The target was a virulence factor domain-containing protein from Chloroflexota, possibly a single domain of it.

Target sequence: MTINIRIMYWKEIPLQVEGVEGSNRNSFTLDSRFQEAADAIAMFDGSYGSDAYLDGFQWKEHGTFEGDLDTVVNLKLKEINERMPENFVSILRDLIKKNKRNPSPGSIDYLWNENG

Starting nanobody binder, numbered sequentially along the chain: QVQLVETGGGLVQAGGSLRLSCAASGNGIEAYVFGWFRQAPGKQRELVAAILDDGFTHYADSVKGRFTISRDNTKGSVYLQMNSLKPEDTAVYYCAAKNTNLPAGSPIYWGRGTQVTVSS

The two are predicted to dock like this:
Amino acid sequence: MTINIRIMYWKEIPLQVEGVEGSNRNSFTLDSRFQEAADAIAMFDGSYGSDAYLDGFQWKEHGTFEGDLDTVVNLKLKEINERMPENFVSILRDLIKKNKRNPSPGSIDYLWNENG
Amino acid sequence: QVQLVETGGGLVQAGGSLRLSCAASGNGIEAYVFGWFRQAPGKQRELVAAILDDGFTHYADSVKGRFTISRDNTKGSVYLQMNSLKPEDTAVYYCAAKNTNLPAGSPIYWGRGTQVTVSS
């Protein structure tokens, strides 16, 4: 069965993965370090404490996969949790300092997503 | 469209508690992130707490351990339980909401606010 995957982001930082199969959907939160990262970057970029913080939350379509709903979702969770570099917050801070940050969902997915 | 109405503000002694309620009406509110903001006279409006559609919560450092945000999608309500209140918590408190199915820059909906006054 075809499973549609969406990812919840805060700006470019992934937070949750949702699988959709017809009317069935199941979503899971990534490791706590991802939301902690979003909060840390929000403090660094001046979004913390303002309506810009709320504005940053967005679902984005990721792709479609064949398989069981729970299996597909859990594999995606594992992929992101394990492959996102431990220092990705530092990478983002450096991009922000150099005015090279792209705050859109998906812009740092290359750090964890090897498949094109 | 979402409409937000805050209730539960009032006058309370330092150390006391209040519970704010935000009634959210509109289609698809389960997909919204909600926040409580506050604005004291002469200060910028600041985020107090936020709650994501999956129930994950975020708090400003100044309120951690004292305030609790929660939501009930069945009733369309968002709550802010405020314990151990301090005079510094005196402000107008606003409920805000954003549809997470929409991109950044989409509308943020705001309530009219409710006054909280904490006397020493």

All structures and binding effects described here were predictions from computer models, not measurements.

Mutating S to D at position 106, in CDR3, gave a poorer predicted binder than the starting design, which remained the baseline. Both residues only grazed target D55. Placing one carboxylate near another may have been unfavorable, even though binder R45 and K98 gained salt bridges to the target.

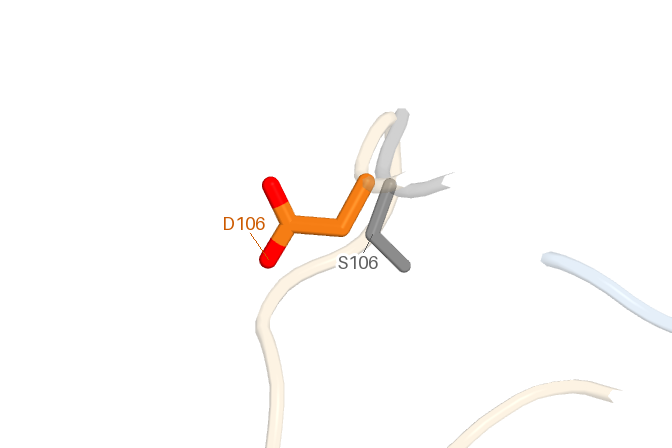
S to D at position 106, with no target residue near enough to draw; close-ups show the old side chain in gray, the new in orange and target residues in blue. Throughout, dashed lines are the polar contacts of just the one model drawn; some don't hold up in repeat predictions, and the text doesn't count them.

With P to A at position 103, also in CDR3, the variant was a far poorer predicted binder. Neither residue did more than brush target Q58, but binder K98 and T100 lost contacts with target F57. Proline restricts the backbone and may have held the loop in shape.

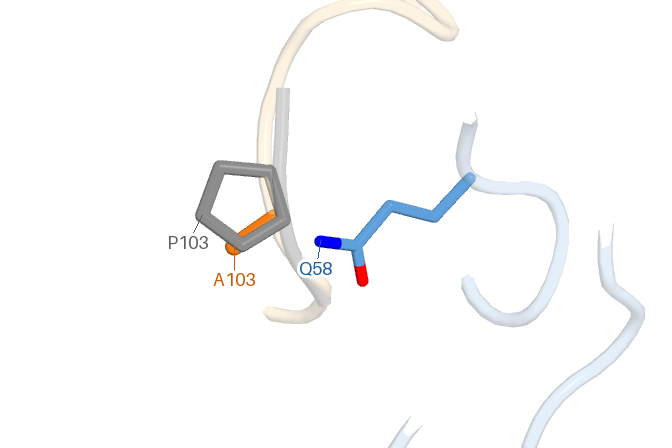
P to A at position 103, with target Q58.

P to L at position 103 made a far poorer predicted binder as well. The model could not place this variant reliably, so its contacts offered no explanation. Taken with alanine, it suggested that the loop depended on proline's rigidity.

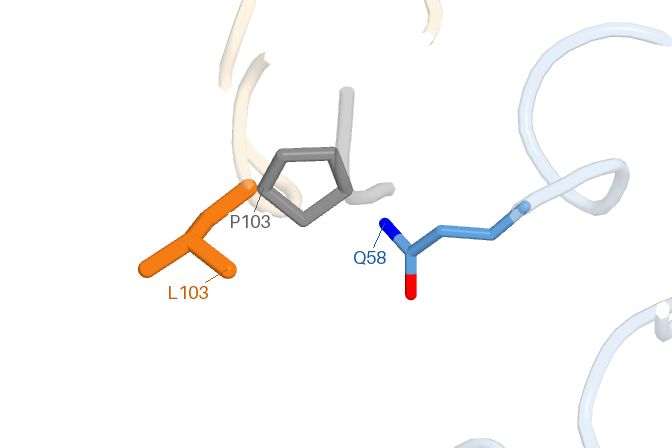
P to L at position 103, with target Q58.

H to R at position 58, in CDR2, left predicted binding about the same, and the baseline was kept. Histidine hydrogen-bonded to target D39 and lay against target Y48 and Y53. Arginine formed a salt bridge with D39, hydrogen-bonded to Y53 and reached target Q35, but left Y48, apparently an even trade.

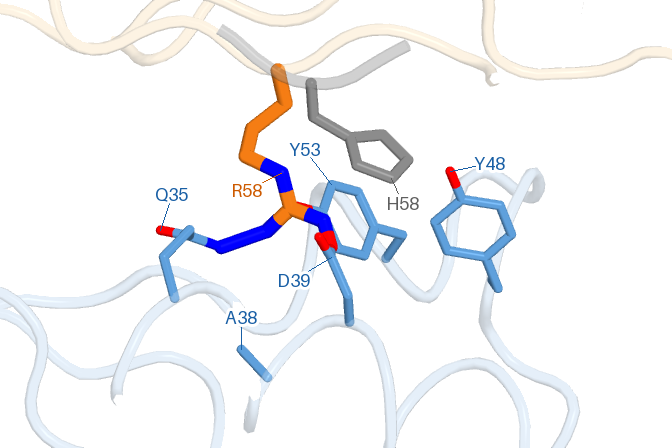
H to R at position 58, with target Q35, D39, Y48 and Y53.

The variant with G to D at position 35, at the end of CDR1, was a far poorer predicted binder. Glycine scarcely met target L54, whereas aspartate pressed against it, and binder L47 lost its backbone hydrogen bond to target G49. Burying a charge beside leucine was probably costly.

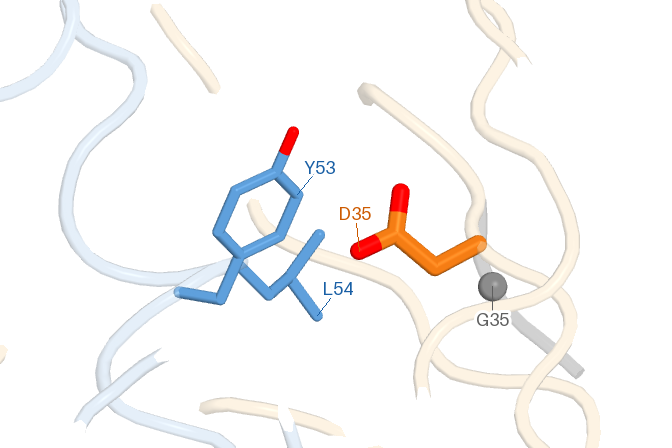
G to D at position 35, with target Y53 and L54.

Changing F to W at position 56, in CDR2, produced a better predicted binder, which became the baseline. Phenylalanine rested on target Q35. Tryptophan kept that contact and extended to target F57, so its larger ring plausibly covered more nonpolar surface. Binder R45 also gained a salt bridge with target D51.

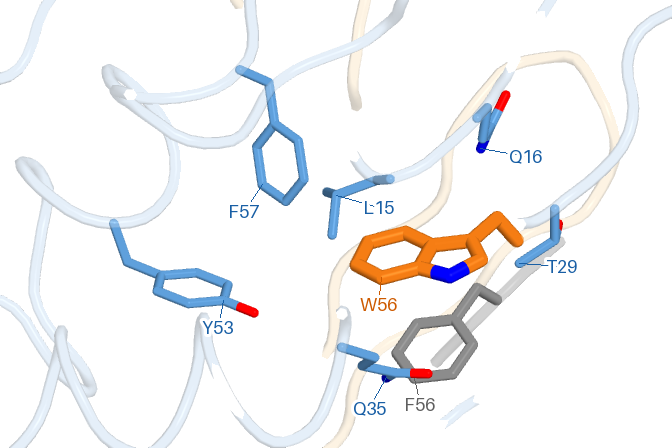
F to W at position 56, with target residues including Q35 and F57.

On the baseline carrying W56, H to R at position 58 yielded a poorer predicted binder. Arginine again paired with target D39 and left target Y48. This time, however, histidine had a hydrogen bond to target Y53 that arginine lacked, which may explain why the trade was no longer even.

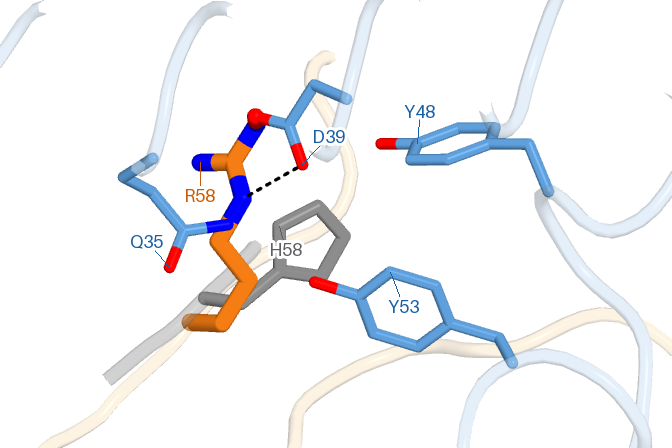
H to R at position 58, with target Q35, D39, Y48 and Y53.

A poorer predicted binder came from A to V at position 97, at the base of CDR3. Both side chains made only glancing contact with target L54, so the contacts did not account for the result.

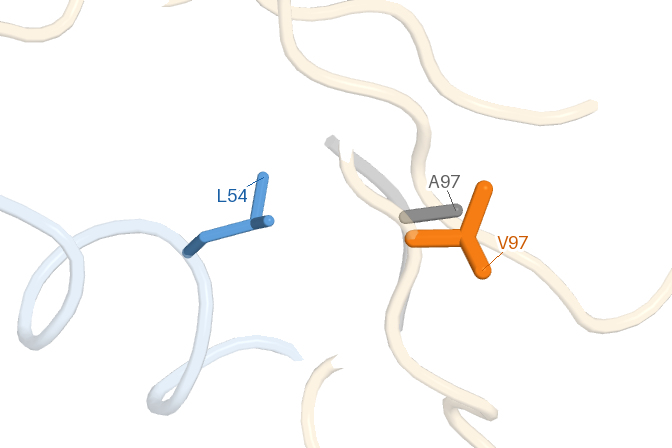
A to V at position 97, with target L54.

L to G at position 52, in CDR2, made the design a far poorer predicted binder. Leucine sat against target M8 and F57, while glycine had no lasting contact with the target. Removing the side chain probably left this hydrophobic patch uncovered.

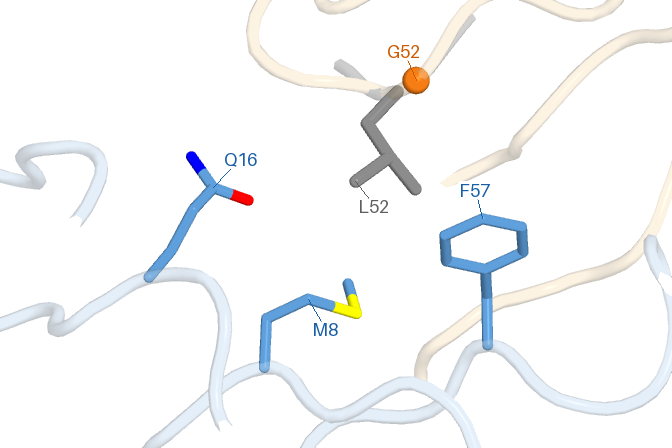
L to G at position 52, with target M8, Q16 and F57.

Mutating G to R at position 55, in CDR2, gave a better predicted binder and a new baseline, now carrying R55 and W56. Glycine had made no consistent contact. The arginine side chain hydrogen-bonded to the backbone of target S27, and its own backbone bonded to target T29, likely anchoring the loop along that strand. Binder D53 also replaced binder D54 as the partner of target Q16.

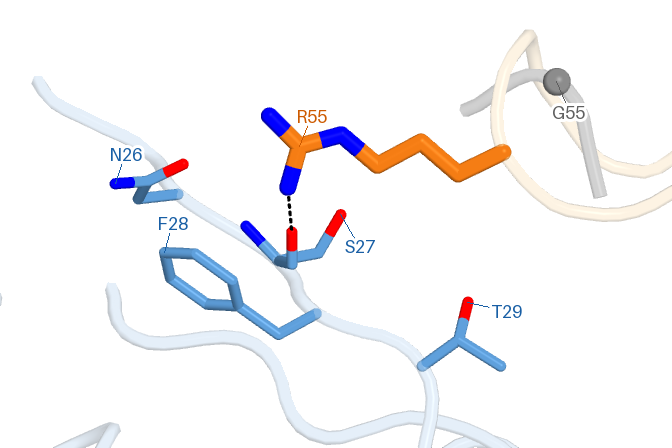
G to R at position 55, with target N26, S27, F28 and T29.

With L to F at position 52, the variant was a poorer predicted binder. Phenylalanine still covered target M8 and F57, but binder D53, T57 and H58 lost contacts with target Q16, Q35 and Y48, respectively. The bulkier ring may have nudged CDR2 out of place.

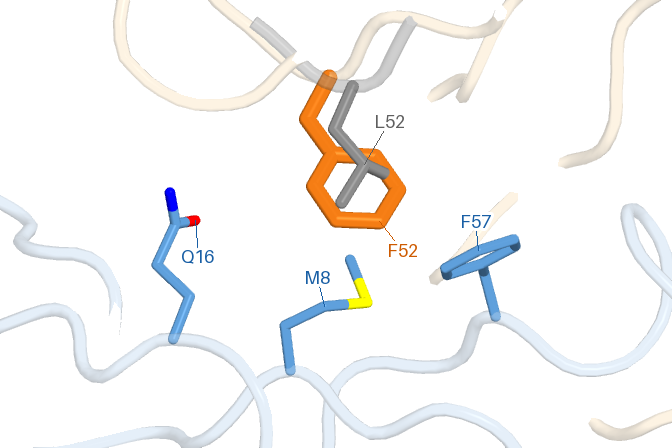
L to F at position 52, with target M8, Q16 and F57.

L to S at position 52 resulted in a far poorer predicted binder. Serine hydrogen-bonded to target Q16 but gave up target M8 and F57, and neighboring CDR2 contacts rearranged. Together, the substitutions here suggested a need for a nonpolar side chain of about leucine's size.

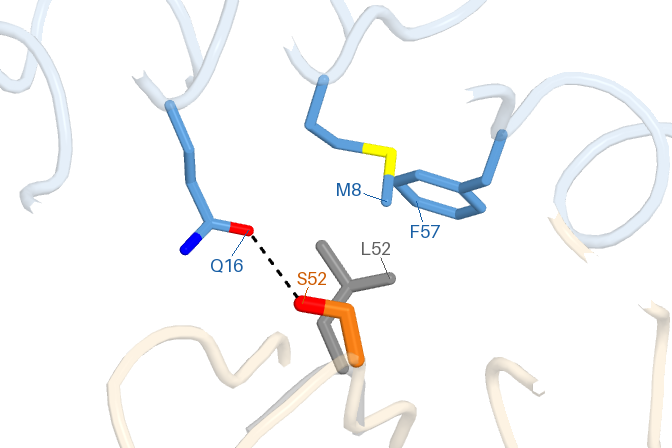
L to S at position 52, with target M8, Q16 and F57.

The variant with V to F at position 33, in CDR1, was a far poorer predicted binder. Both residues touched target L54 and F57. Although CDR3 gained contacts, binder L52 came away from F57, and binder D53 and T57 lost hydrogen bonds to the target. The ring probably crowded CDR2 in a space that valine already filled.

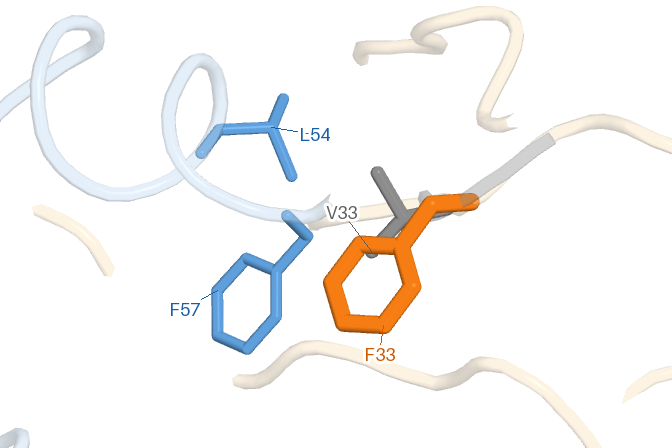
V to F at position 33, with target L54 and F57.

Changing N to L at position 101, in CDR3, gave neither a better nor a poorer predicted binder, so the baseline stood. Asparagine's hydrogen bond to target R6 gave way to nonpolar contact with target W59, perhaps of similar worth.

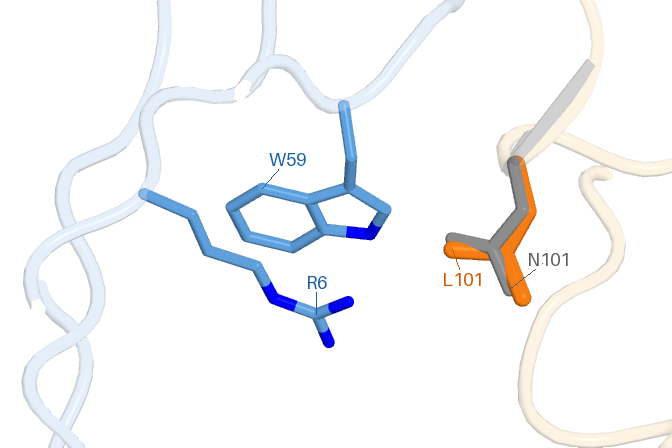
N to L at position 101, with target R6 and W59.

A to P at position 104, in CDR3, led to a poorer predicted binder. Both residues only skimmed target D55 and Q58, and binder K98 gained a salt bridge with D55. These contacts did not explain the decline, though proline may have strained the loop.

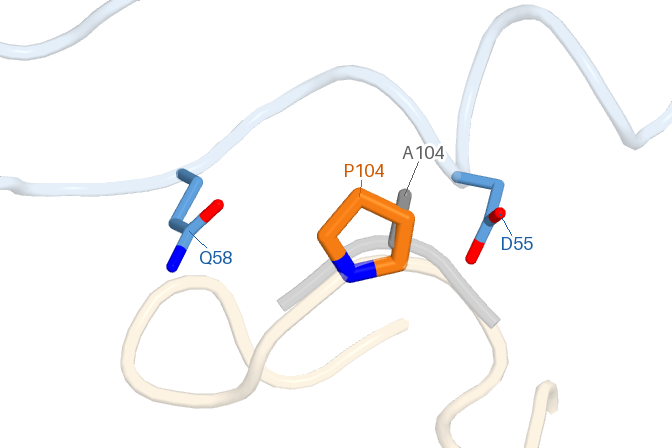
A to P at position 104, with target D55 and Q58.

A better predicted binder came from W to Y at position 56, and it became the baseline. Tyrosine kept the contacts that tryptophan by then made with target L15, Q35 and F57, and added a hydrogen bond to target Y53. A ring tipped with a hydroxyl seemed to suit this partly polar site. Binder A50 also met Y53, while binder Y59 and D61 gained hydrogen bonds to target Y48.

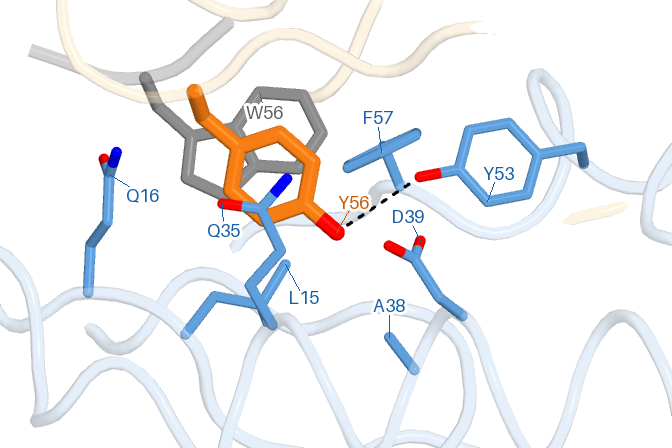
W to Y at position 56, with target residues including L15, Q35, Y53 and F57.

N to T at position 101 produced a comparable predicted binder and was not carried forward. Threonine lost the hydrogen bond to target R6 and made only faint contact with R6 and target W59. As leucine had also been tolerated, that bond probably contributed little.

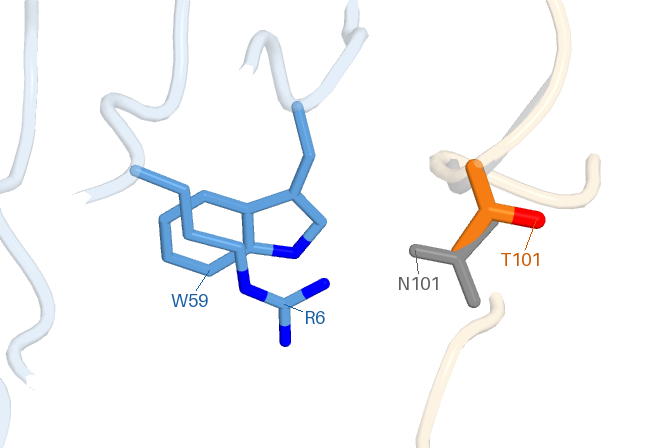
N to T at position 101, with target R6 and W59.

With I to L at position 108, in CDR3, predicted binding was essentially unchanged, and the baseline stayed. Isoleucine leaned on target D51, whereas leucine met target L54 and D55, and binder R45 gained a salt bridge with D51. Either aliphatic shape seemed to fit along this helix.

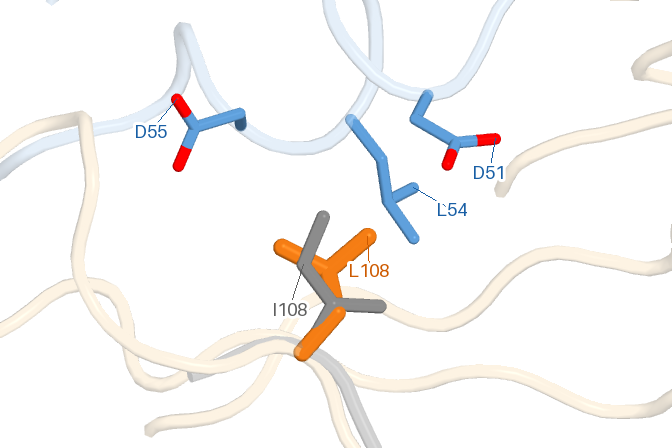
I to L at position 108, with target D51, L54 and D55.

The best design overall combined G to R at position 55 with F to Y at position 56, reached by way of W. It was a far better predicted binder than the starting design, and its interface was modelled with confidence.

Final sequence: QVQLVETGGGLVQAGGSLRLSCAASGNGIEAYVFGWFRQAPGKQRELVAAILDDRYTHYADSVKGRFTISRDNTKGSVYLQMNSLKPEDTAVYYCAAKNTNLPAGSPIYWGRGTQVTVSS

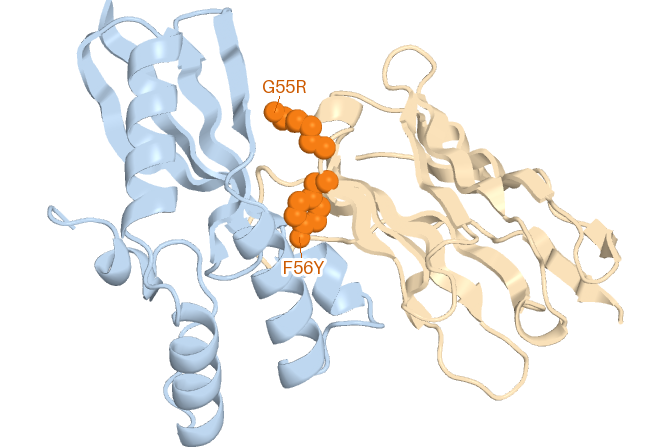
The whole final complex, with the target in pale blue, the binder in pale orange and the side chains that differ from the start as orange spheres.

The predictions favored a binder that covered the target's hydrophobic M8, L54 and F57 with moderately sized side chains, namely V33 and L52. Around that patch, they favored arginine at binder position 55 to reach target S27, and a hydroxyl-bearing aromatic at 56 to lie against target L15, Q35 and F57 while bonding to Y53. Histidine at 58, which engaged target D39, Y48 and Y53, did at least as well as arginine.

Binder framework residues F37, L47 and W110 covered the target's G49 to L54 stretch, while binder K98, T100 and G105 held CDR3 against target D55, F57 and W59. None of these was mutated, so their individual importance was untested. Binder positions 101 and 108 tolerated the substitutions tried.

The predictions favored keeping binder P103 and the small residues G35, A97 and A104. They argued against aromatic bulk at binder positions 33 and 52, a tiny or polar residue at 52, and aspartate at 35 or 106, near target L54 and D55.